# A minibinder against a row of tyrosines

A tyrosine on a loop of the target, a DUF4097 domain-containing protein from Bacteroidota, meets four side chains of this 65-residue minibinder at once. Two methionines and an isoleucine rest against it, and an aspartate hydrogen bonds to it. More tyrosines line the neighboring loops.

Target sequence: MKKLILVLGMIVAGVSFATAQEFKLAKTSGRLQIYLGKVVVEGTTGNEIIFTSTDHENEKDDRAKGLRAVNGMGLEDNTGLGVNVADKGNVVEVRQLKKMNSPEVKILVPKGVIVAYEHESQYGGEAKFKNLENEIEVSANYNSVELENVTGPMTVKSVYGHVEANFSNNVKGPISIVSVYGYVDVTLPLATKADIKMSTSYGEIYAATEFKIEHDKQEGNMERYDDRVSGKINGGGMKIDLNSNYGKIYLRKK

Starting binder: ESPIESIKIMQRDMKAVLSPESRKRMLDIALYNMENDAARDDPELLGHPDYQEFEAFLQELRAQQ

Modelled complex:
């Protein structure tokens, strides 16, 4: 009996592990504005925006107990995740505290929230957007952008990064994707109905032949100097604009 | 903006970037574009002094990685 009690006591103590930190906001609409160098954003069927850490490092400092980390701009770590979350009503802002090291944060977002991402620091990382029916806005310097199983509408720009976008069967326009120096690589359902423009000044355009793009007529007109494809897919519909000034554009079938 | 102006801007930005990760990203992009760029077949571009300087800069930076 005492030996069994000791085993149960050790098992109970051994089962008590640290849980992943979470920060939650009850939001189903409005805008989530992200200022992080590293982020994964995923859709959820719930009614909360949920922030979790994917960092393996335990940053617990016993001397900091009861205190909060603050950066040089006066932002507090009000989440325990190395980020500040500011709920301004119609906008939720997320900012990293450290200039050079973005924490690794996953954000679950309800369907009705506009997902906005901005990163202009040279201390970039990765921005990934997965399983989102949300409207997406991205402006990234020094980051590649990966979108997987997304619908649009969206506006995405990267300067020193590639953009890869894999659209779901429920694709919605308008869609605008730009990289200045990187490639733009887009996968669309074959049945997509779109007015598509693809342009590059110094790269090349590759498109799956199954799309059968119905070209606009160019008789007596000025598009002889740039690599450009402009036309309709499946009779037209949503507007899709893909651009890379210096890189290549790839249009793939799903 | 011309290909030469774009190259000069990118070279200037790469020299100013302090983050090794971001510099490597920019280097990988530039090397990819030079290998697969349709401008590779443009003798006036390939012979331009600023293009040749950029190419040498990329090769030097690659050797330092």

That central tyrosine is Y160. The binder reaches it with two helices, while the loop between them meets target Q122 and Y123. Each trial makes one mutation in the parent sequence, meaning the best design so far. All structures and binding effects here are computed predictions, not measurements.

## Trial 1: D37T

Binder D37, on helix 2, only grazes target Y202, G203 and Y246. With D37T, this binder is predicted to grip the target about the same.

Threonine finds no lasting contact, so the swap probably trades one marginal side chain for another. The parent sequence keeps D37.

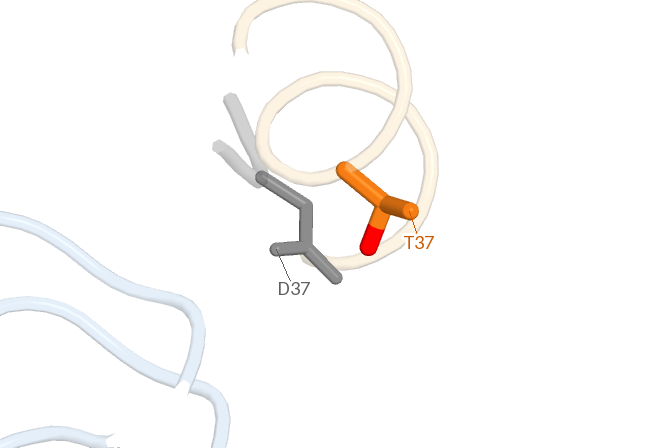
D37T, with the old side chain in gray and the new in orange; target residues, blue in the close-ups, are too distant to be drawn here. Here and below, any dashes link polar atoms that lie close in one sampled model; the text counts only contacts that most of the models share.

## Trial 2: M26F

Binder M26, on helix 2, lies against target Y142 and Y160. With M26F, predicted binding weakens.

No reliable bound structure emerges, so the reason is a guess: a rigid ring may fit between these tyrosines less well than flexible methionine. M26 stays.

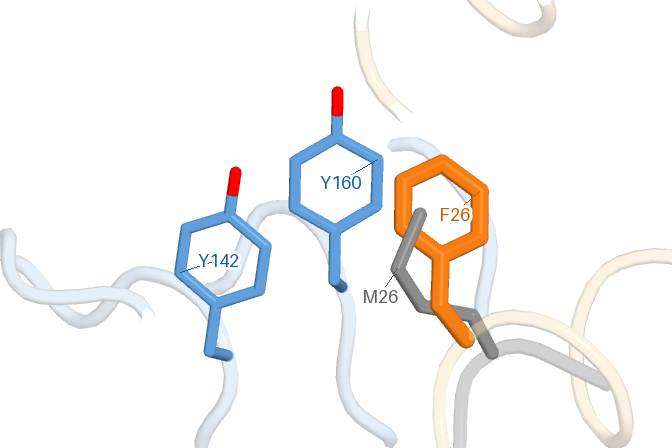
M26F beside target Y142 and Y160.

## Trial 3: M26Q

Glutamine now replaces the same methionine against target Y142 and Y160. M26Q is likely a large setback.

The binder's placement is again uncertain. Glutamine is close to methionine in size, but its amide is costly to bury. Together, the two mutations suggest a need for both flexibility and hydrophobicity.

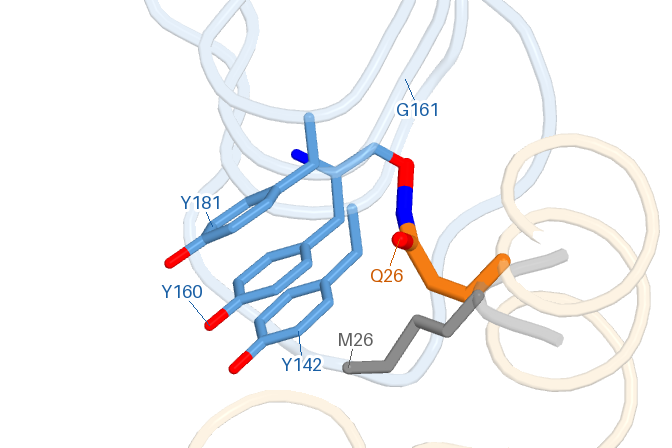
M26Q with target Y142, Y160, G161 and Y181.

## Trial 4: I29S

Binder I29, on helix 2, nestles among target Y160, G161, H162 and Y181. With I29S, this binder is expected to grip the target worse.

The new contacts cannot be assigned with confidence, but small, polar serine probably leaves that space underfilled. I29 remains.

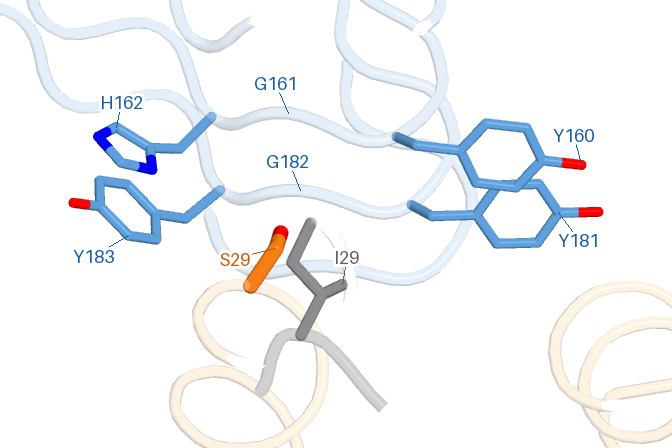
I29S among target Y160, G161, H162 and Y181.

## Trial 5: L18T

Binder L18, in the connecting loop, hydrogen bonds to target Q122 through its backbone. With L18T, computed binding improves.

Threonine keeps that bond and adds hydrogen bonds to target Q122 and Y123, while binder S19 settles against Q122. Its hydroxyl appears to use polar partners that leucine's side chain cannot. T18 enters the parent sequence.

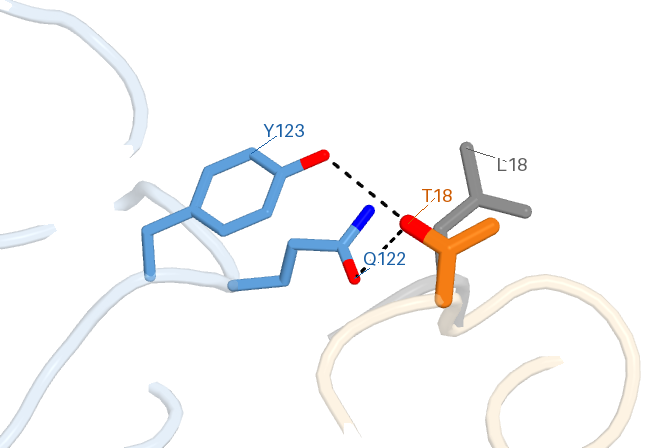
L18T next to target Q122 and Y123.

## Trial 6: E21N

Binder E21, early in helix 2, just brushes target G124 and G125. E21N is likely a major setback.

There is no dependable model of this complex, and the faint original contacts do not explain the loss. Asparagine favors helices less than glutamate does, which may contribute.

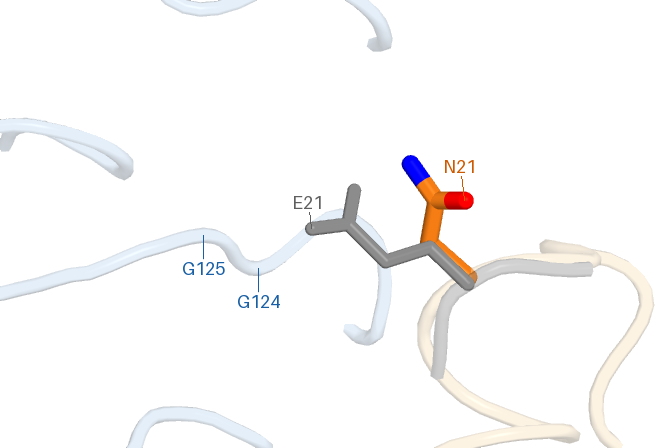
E21N near target G124 and G125.

## Trial 7: R25Y

Binder R25, on helix 2, hydrogen bonds to the backbones of target G125 and Y142 and leans on Y142. With R25Y, the predicted grip is far worse.

The binder finds no convincing position. Tyrosine probably cannot reproduce the reach and multiple hydrogen bond donors that suit arginine to backbone carbonyls.

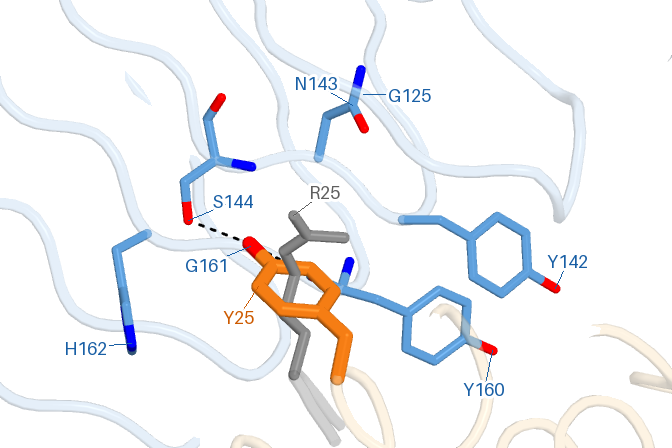
R25Y with nearby target residues including G125, Y142, N143 and S144.

## Trial 8: N33D

Binder N33, on helix 2, hydrogen bonds to the backbone of target Y181 and touches Y246. With N33D, modelled binding weakens sharply.

The bound geometry is unresolved. Aspartate keeps asparagine's shape but brings a negative charge, which is plausibly hard to accommodate beside these aromatic rings and backbone oxygens.

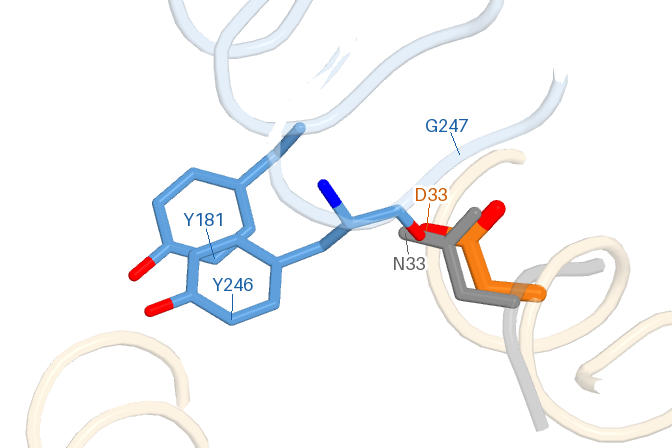
N33D beside target Y181, Y246 and G247.

## Trial 9: D13P

Binder D13, on helix 1, sits against target Y160 and hydrogen bonds to it. D13P is likely a severe setback.

No trustworthy structure results. Proline removes the carboxylate and tends to disrupt helices, and this trial cannot separate the two effects.

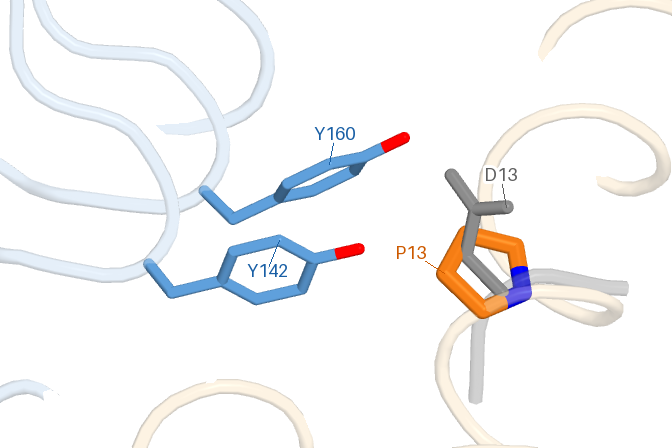
D13P near target Y142 and Y160.

## Trial 10: R25S

Serine replaces the binder arginine that reaches target G125 and Y142. With R25S, this binder is predicted to hold the target far less well.

Its contacts are uncertain, but serine is presumably too short to span the gap. Since bulky tyrosine also fares badly, arginine seems to supply more than volume.

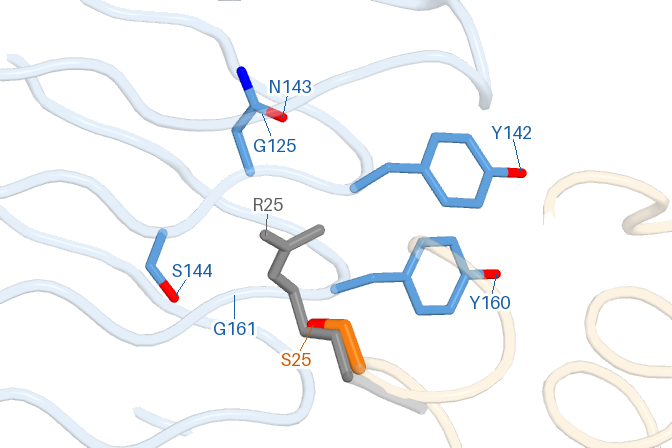
R25S with target residues including G125, Y142, N143 and S144.

## Trial 11: I29N

Asparagine takes the binder isoleucine's place among target Y160, G161, H162 and Y181. With I29N, predicted binding weakens greatly.

No clear binding arrangement emerges. Asparagine is nearer isoleucine's size than serine is, so the position probably needs nonpolar surface as well as bulk.

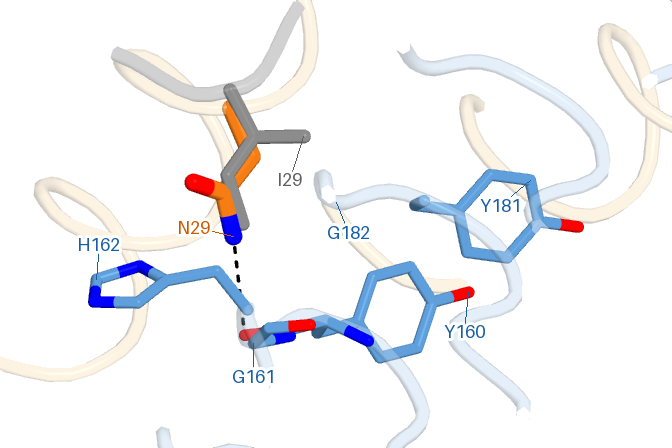
I29N among target Y160, G161, H162, Y181 and G182.

## Trial 12: E21H

Histidine replaces the binder glutamate that skims target G124 and G125. E21H is likely a setback.

Histidine touches those glycines just as lightly, and binder R25 gains contact with target N143, so the contacts do not explain the decline. Both replacements of E21 remove a charge and lower helix propensity, and either could matter. The parent sequence still carries only L18T.

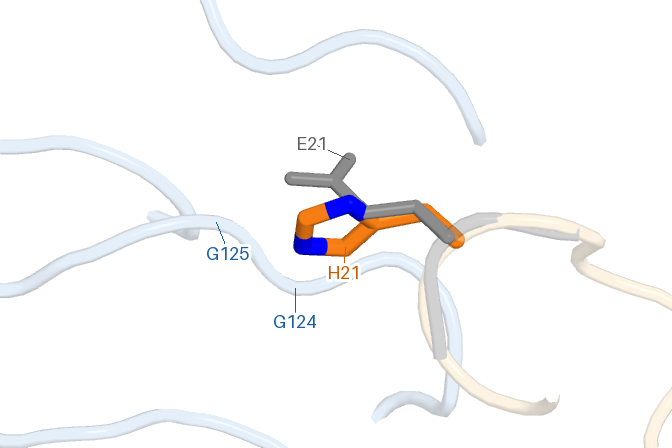
E21H near target G124 and G125.

## Trial 13: D37L

In the current parent sequence, binder D37 touches target E204 and hydrogen bonds to it through the binder backbone, putting two negative charges close together. With D37L, this binder is predicted to grip the target better.

Leucine rests against target Y202 and Y246. Elsewhere, binder S6, A16 and R25 gain contacts with target Y181, Q122 and G124, respectively. Binder V17 leaves target Y142, and T18 and S19 each lose a hydrogen bond to target Q122.

Relief of repulsion may help. However, threonine also removes the charge, to little effect in the earlier parent sequence, which points toward leucine's hydrophobic contacts. L37 is carried forward.

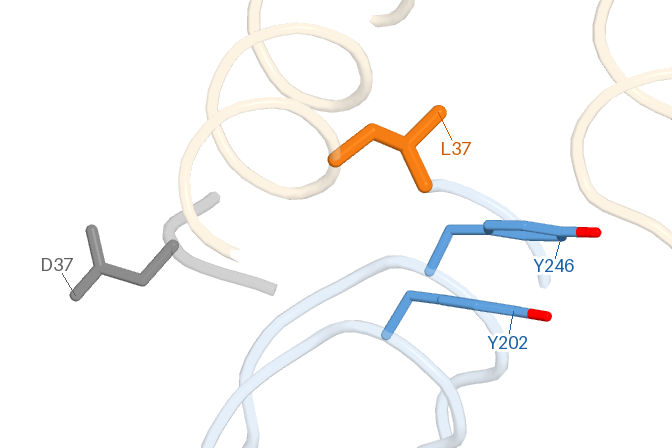
D37L beside target Y202 and Y246.

## Trial 14: I29S

This mutation returns with T18 and L37 in place, and binder I29 still contacting target Y160, G161, H162 and Y181. With I29S, computed binding weakens steeply.

Serine hydrogen bonds to the backbone of target Y181 but gives up isoleucine's packing. One polar bond apparently cannot repay that loss, and I29 stays.

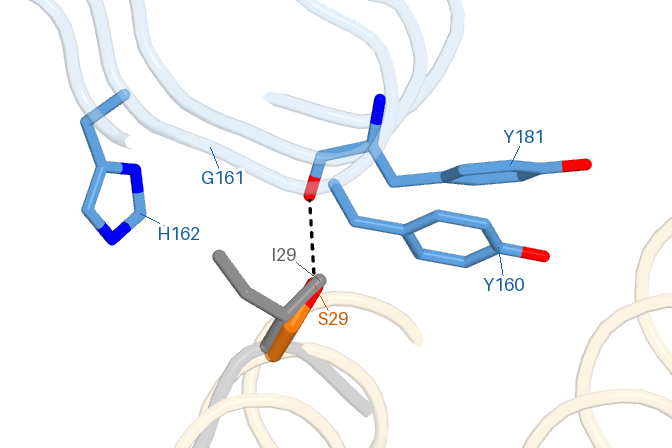
I29S with target Y160, G161, H162 and Y181.

## Trial 15: N33M

Binder N33 now lies against target Y181 and hydrogen bonds to its backbone. N33M is likely an improvement.

Methionine gives up the hydrogen bond and contacts both target Y181 and Y246, while binder R25 gains a bond to the backbone of target Q122. Read alongside N33D, this suggests that the spot welcomes nonpolar surface and resists negative charge. M33 is kept.

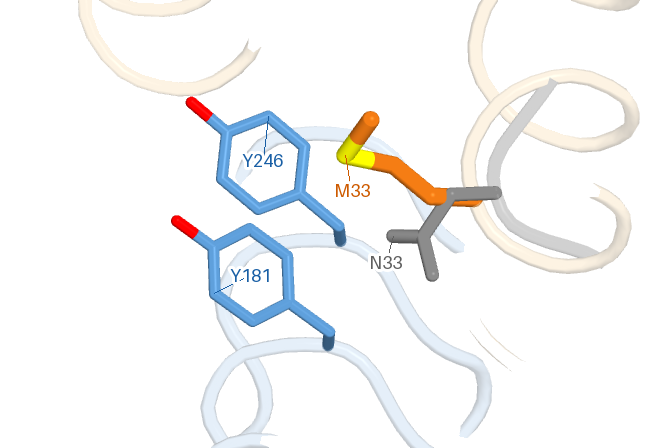
N33M beside target Y181 and Y246.

## The design with L18T, N33M and D37L

The best design in the series combines these three mutations and is predicted to bind far better than the start, with a confidently modelled interface.

Final binder: ESPIESIKIMQRDMKAVTSPESRKRMLDIALYMMENLAARDDPELLGHPDYQEFEAFLQELRAQQ

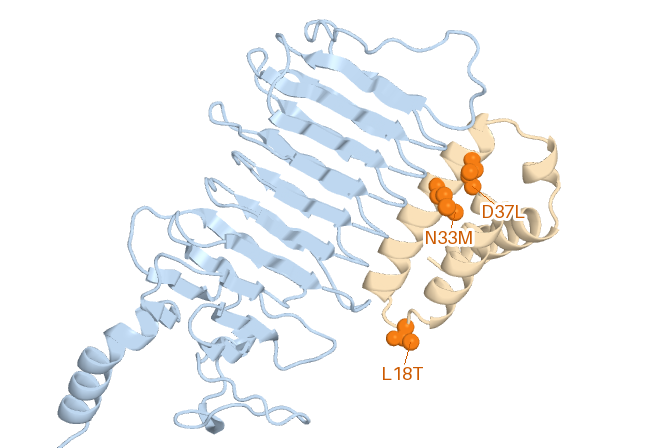
The final complex, with the target in pale blue, the binder in pale orange, and the side chains of T18, M33 and L37 as orange spheres.

## What this target wants

The predictions favor a hydrophobic stripe along binder helix 2: flexible M26 against target Y142 and Y160, branched I29 against Y160 through H162, M33 against Y181 and Y246, and L37 against Y202 and Y246. Binder M10 and Y32 extend this packing, and R40 forms a salt bridge with target D227, though no trial tests these three.

Around the stripe, the models favor specific polar residues: T18 for target Q122 and Y123, a long hydrogen bond donor at R25 for the target's loop backbone, and D13 for target Y160. Binder E21 is also preferred despite its slight contact.

They disfavor polar residues at binder positions 26 and 29, a rigid ring at 26, negative charge at 33, proline at 13, and tyrosine or serine at 25. Where helix 2 meets the tyrosines at positions 29 and 33, a well-fitted nonpolar side chain is predicted to be worth more than a single hydrogen bond.